The target is the LPS-assembly lipoprotein LptE from Thalassolituus.

Target sequence: MRVSLIWLAVITLSACGWHLRGITPIPDGYRILYLQGSGNTGFDQALNQQLQFNGVVITEHAVDAPAQLVVESYEIERRTLSVSTNGQVAEYELNGRLTATVSRPEDGINTEILVRSRRTLTNDVNNIVATANEERQQRSAIEKDLASKLLRRLQGISANKADGKSEPAPAPEPTQQP

Starting minibinder: QSEYEKAEKFANLLYLGIQYIESGDYHLDKVFDVLEELSPEVDKSYEFVQKERKALKEALEKHNKPQEYFDRLEKISQ

Here is the predicted structure of the unmutated complex.
Amino acid sequence: MRVSLIWLAVITLSACGWHLRGITPIPDGYRILYLQGSGNTGFDQALNQQLQFNGVVITEHAVDAPAQLVVESYEIERRTLSVSTNGQVAEYELNGRLTATVSRPEDGINTEILVRSRRTLTNDVNNIVATANEERQQRSAIEKDLASKLLRRLQGISANKADGKSEPAPAPEPTQQP
Amino acid sequence: QSEYEKAEKFANLLYLGIQYIESGDYHLDKVFDVLEELSPEVDKSYEFVQKERKALKEALEKHNKPQEYFDRLEKISQ
């Protein structure tokens, strides 16, 4: 009985402290959201998953939500990063770029967001299966990173517009200026 | 290896072929060599395989690739 109480107390203290200190919840203003995706299945799935994981309800129609997130552009550019001594491409760089607009007409919010993500991949033509798998893995990583960065920007915009609460919702910074 | 995993590997190679075509890379022959090696074991009816096959054909057309590659693509699509 005492051991069970100790374990319960440890779990409660950890959860309570973790929740109180480490949580930046989605502001109520973005909890119900109309999402116009990029049209890219992989990215749109990653973004939907991150929004829903954070408690966002995505509506079927814009009229059903007070907030709208429109993905304006989503691109991953592939280019040569390095060349080996025999003139073969050794590394490619993948540069992901996402632009989106978040709006809340009732609050006059209409903000453009730009986020980027960069990965490299090794081009090994003597192991083409591994190269193909790395291409997909690095692109998936960019998809997830861009979705995560977009979500964090959305959270920061809400904190800055929440009025009368913690205006800069990020971790306390002694140098932050409103 | 599951039928899905074999098809996924095949689709990844089709996709890499598209990327080599788009970047002007000389490695398309190696991609097709491996595609041809894998093809007999792959269930090509998966939608994601057909999507990449169609996209690869479109890339070959857009970049005016030799007829050899179209013939090879048709062969591995069977």

All structures and mutation effects here are computed predictions, not measurements.

## Mutant 1: V31→T

Q: What does V31→T do in the binder's second helix?

A: Predicted affinity is lower, so the start remains the running best. V31 rests against LptE's I128, and the mutant cannot be placed reliably. Threonine swaps a methyl for a hydroxyl, probably a poor match for that greasy neighbour.

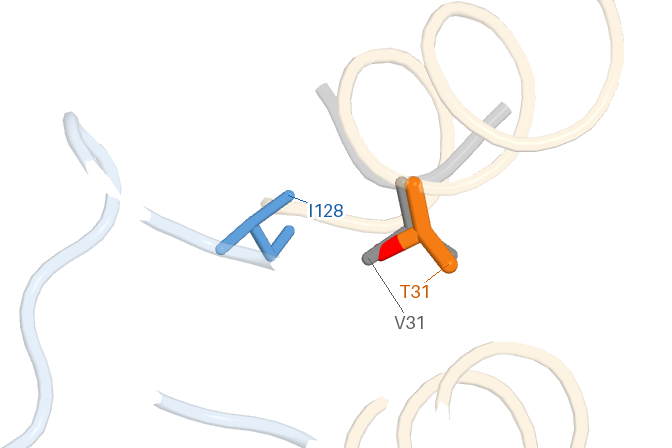
V31→T beside target I128, with the old side chain gray, the new one orange and the target blue. The close-ups each come from a single predicted structure, whose polar contacts are dashed; the text follows the consensus of the predictions, so the two can differ.

## Mutant 2: K9→R and L16→D

Q: How do K9→R and L16→D fare together in the first helix?

A: They are expected to reduce affinity sharply, and neither is kept. K9 had touched target V129, and L16 target I128, T131 and A132; now no dependable complex emerges. Burying aspartate's charge is a likely cause, but this mutant cannot separate the two mutations.

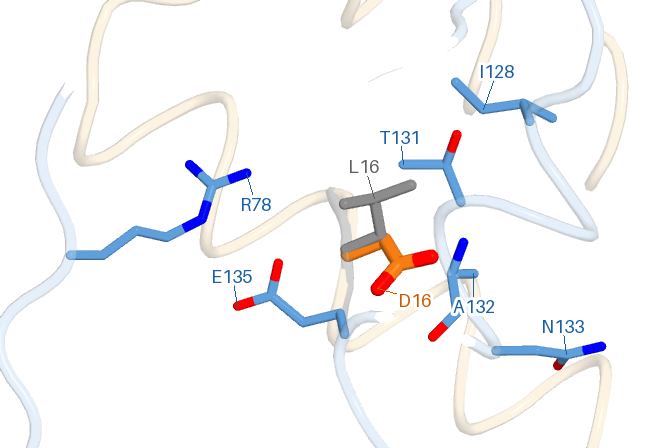
L16→D laid onto the earlier pose, near target I128, T131 and A132.

## Mutant 3: K9→N

Q: What about K9→N by itself?

A: Predicted affinity is much higher, making this the running best. Asparagine keeps the contact with target V129 and adds a hydrogen bond to target N133, which plausibly explains the gain. Elsewhere, binder K30 takes over from V31 against target I128, and binder L13 loses touch with V129.

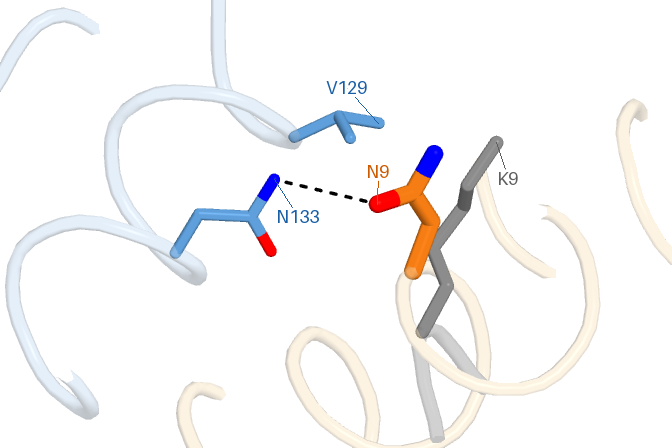
K9→N with target V129 and N133.

## Mutant 4: Y20→D

Q: What follows from Y20→D, further along the first helix?

A: It is predicted to be severely damaging, so tyrosine stays. Y20 both lies against target N123 and hydrogen-bonds to it, whereas the mutant's position is uncertain. Aspartate can accept hydrogen bonds too, but probably lacks the reach and broad surface needed here.

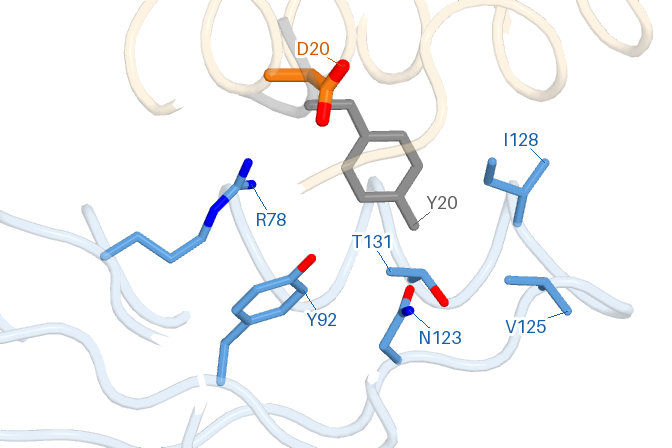
Y20→D among target residues including Y92, N123 and I128.

## Mutant 5: Q19→F and V31→I

Q: What happens with Q19→F in the first helix and V31→I in the second?

A: Predicted affinity is far lower, and both are dropped. Q19 had met target R78 and E135 and hydrogen-bonded to R139, while V31 only grazed target I128. The mutant has no trustworthy binding geometry. Phenylalanine cannot make glutamine's hydrogen bond and isoleucine adds bulk, so either could be responsible.

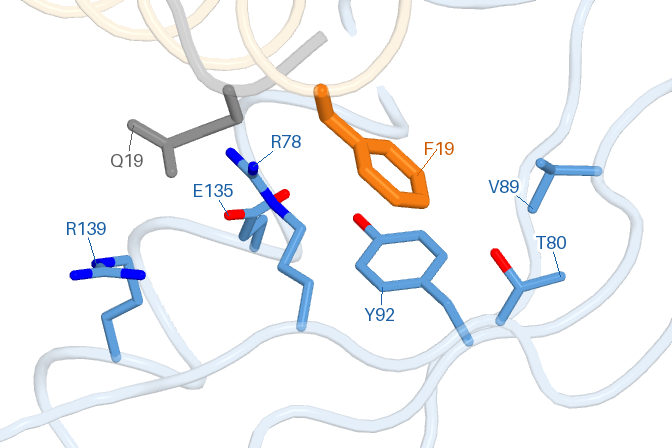
Q19→F near target R78, E135 and R139.

## Mutant 6: L38→M

Q: How does the second helix take L38→M?

A: The mutation is predicted to be tolerated, with affinity about unchanged, and the running best keeps leucine. Both hydrophobic side chains merely brush target V129, so the interface gains and loses little.

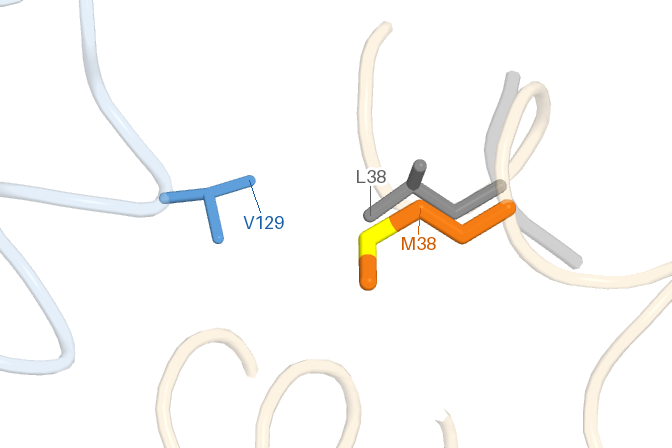
L38→M next to target V129.

## Mutant 7: N12→D

Q: What is the effect of N12→D in the first helix?

A: It is expected to reduce affinity greatly and is set aside. N12 sits against target A132 and R136 and hydrogen-bonds to N133; with aspartate, the binder's placement becomes unclear. An acid beside arginine looks attractive, but the site may need a neutral amide, which can donate hydrogen bonds as well as accept them.

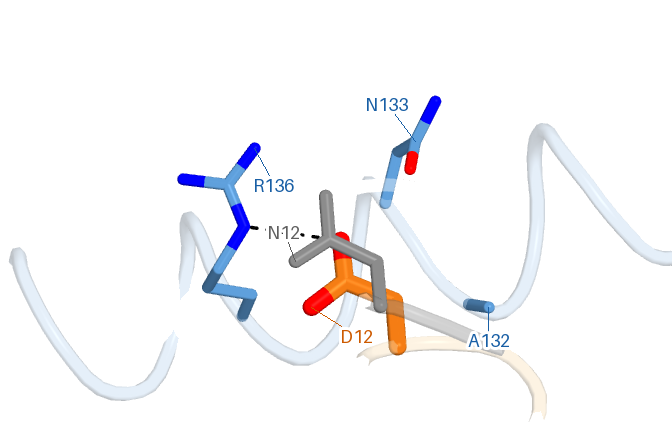
N12→D with target A132, N133 and R136.

## Mutant 8: V31→L

Q: Back in the second helix, what does V31→L bring?

A: Predicted affinity is much lower, so valine remains. V31 hardly reaches target I128 in the running best, yet leucine leaves no convincing complex. So faint a contact does not explain the loss; perhaps valine's shape matters to the binder's own packing.

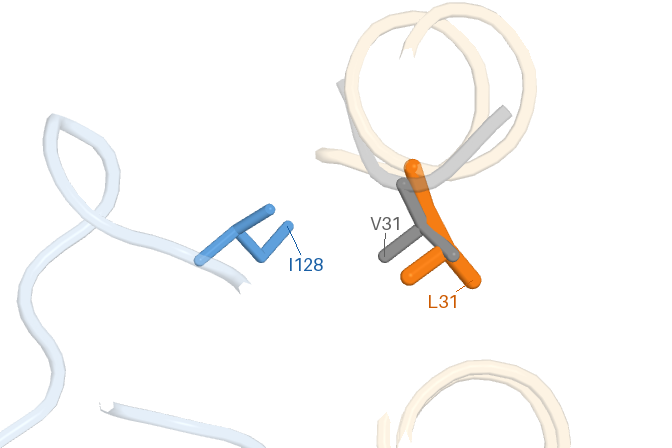
V31→L alongside target I128.

## Mutant 9: N9→W

Q: How does N9→W compare with the running best?

A: Tryptophan is predicted to be highly damaging, and N9 is retained. Asparagine touches target V129 and bonds to N133, while the mutant's contacts cannot be assigned. The bulky ring probably cannot reproduce that hydrogen bond and may crowd the target helix.

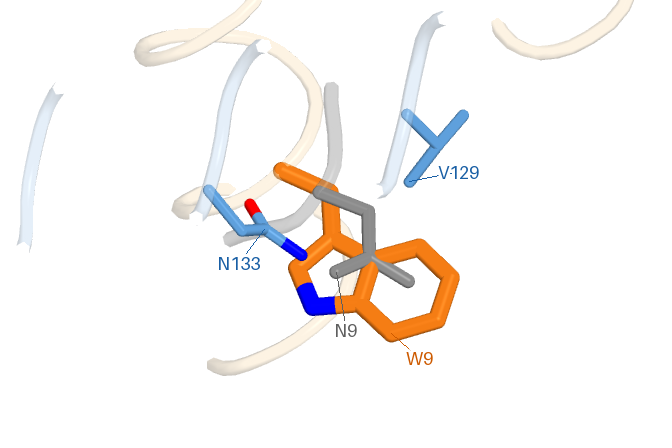
N9→W facing target V129 and N133.

## Mutant 10: L13→V

Q: What comes of L13→V in the first helix?

A: It is expected to enhance affinity and joins N9 in the running best. Leucine contacted target I128 and A132, whereas valine contacts I128 and V129. The shorter side chain is still hydrophobic and may fit more snugly against these adjacent nonpolar residues.

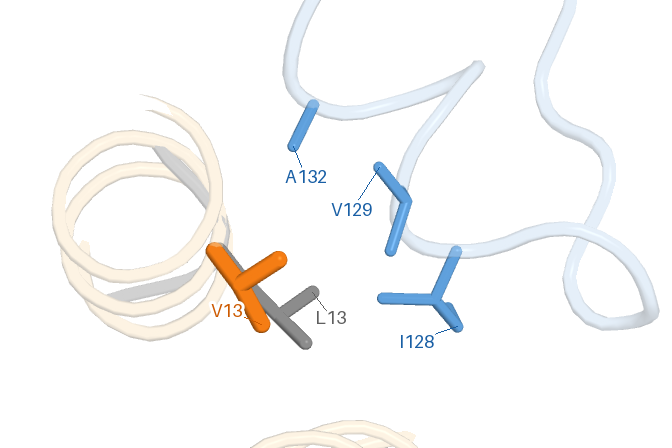
L13→V with target I128, V129 and A132.

## Mutant 11: L16→D

Q: What does L16→D do without an accompanying mutation?

A: Predicted affinity is far lower, and leucine stays. L16 covers target I128, T131 and A132, and aspartate again leaves the complex unresolved. This mutation is therefore harmful alone, probably because it loses hydrophobic packing and brings a charge to a largely nonpolar patch. The effect of K9→R remains unknown.

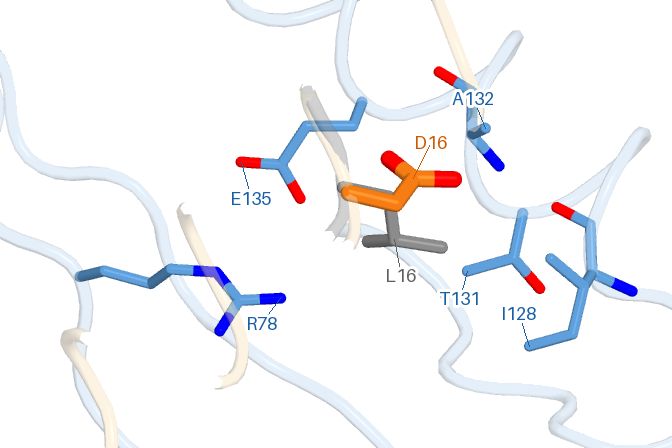
L16→D superimposed on the earlier pose, by target I128, T131 and A132.

## Mutant 12: N12→E

Q: How does a longer side chain fare, with N12→E?

A: This mutation is predicted to be very damaging and is not kept. No reliable arrangement replaces asparagine's contacts with target A132, N133 and R136. Acids of two lengths have now done badly, suggesting that the trouble is the charge or the missing amide rather than reach.

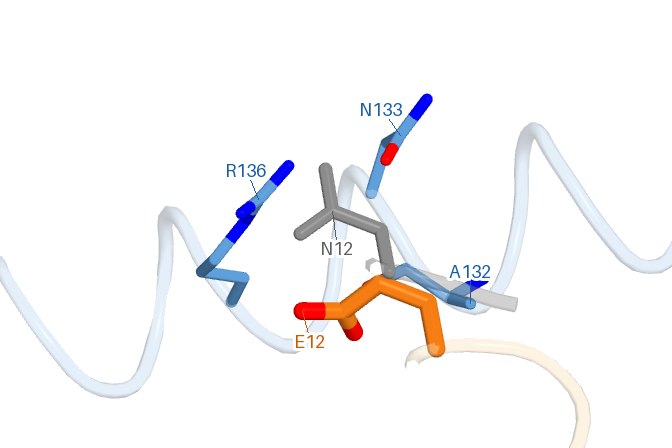
N12→E beside target A132, N133 and R136.

## Mutant 13: D25→N and K30→L

Q: What if D25→N, in the loop after the first helix, is paired with K30→L in the second?

A: The pair is expected to reduce affinity substantially, leaving the running best unchanged. N25 preserves the hydrogen bond to target Y92. Position 30 switches from target I128 to V125, and binder V13 picks up target A132. These contacts do not account for so large a loss, and neither mutation can be singled out.

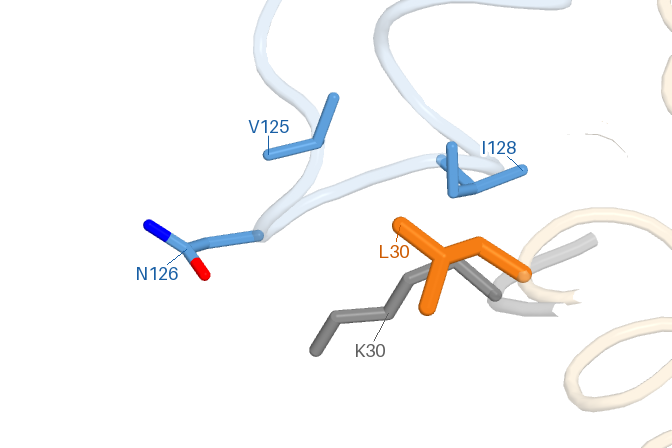
K30→L with target V125, N126 and I128.

## Mutant 14: Y15→R

Q: Where does Y15→R, in the first helix, leave the design?

A: Predicted affinity is much lower, so Y15 is retained. Tyrosine lies across target E135, R136 and R139 and hydrogen-bonds to R139, but arginine makes no lasting contact. Although it could in principle pair with E135, the two target arginines probably repel it, and the ring's packing surface is gone.

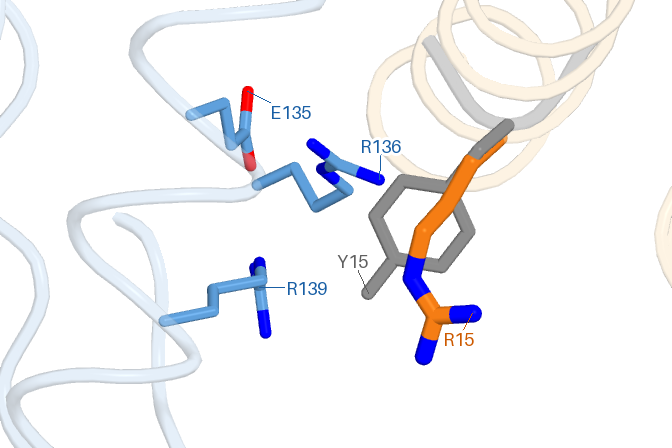
Y15→R near target E135, R136 and R139.

## Mutant 15: Y26→K and L38→M

Q: What results from Y26→K in the loop together with L38→M in the second helix?

A: The combination is predicted to be advantageous, and both are kept. Neither residue at position 26 holds a steady contact with LptE, while M38 now settles against target V129, which leucine only skimmed. That packing may help, but L38→M alone was neutral before V13 arrived, so the credit cannot go to either mutation.

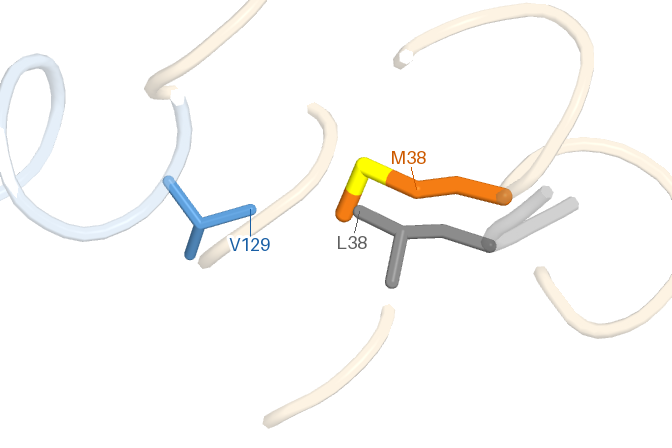
L38→M and target V129.

## What LptE wants from a binder

The best design overall carries K9→N, L13→V, Y26→K and L38→M. Its modelled interface is confident, and its predicted affinity is far higher than the start's.

Final sequence: QSEYEKAENFANVLYLGIQYIESGDKHLDKVFDVLEEMSPEVDKSYEFVQKERKALKEALEKHNKPQEYFDRLEKISQ

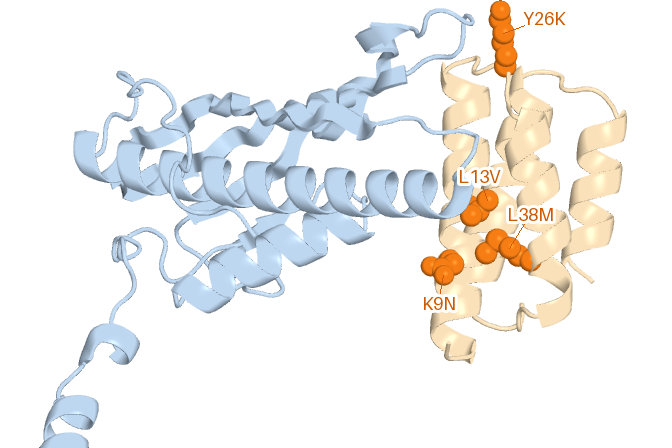
The final complex, with LptE pale blue, the binder pale orange and side chains that differ from the start as orange spheres.

The predictions favor a binder whose first helix lies along the target helix spanning I128 to R139. At the nonpolar end, around I128, V129 and A132, they favor hydrophobic binder residues: a compact valine at 13 and leucine at 16, backed by V34 and M38. Position 31 does better with valine than with threonine or leucine.

Around that patch, they favor neutral hydrogen-bonding side chains: asparagines at 9 and 12 for target N133, tyrosine at 15 for target R139, and tyrosine at 20 for target N123. Binder Q19 and D25 add hydrogen bonds, and E52 forms a salt bridge with target R136, although none of these three is tested alone.

The changes to avoid, by the same predictions, are acids at binder positions 12, 16 and 20, arginine at 15, and a ring as bulky as tryptophan at 9.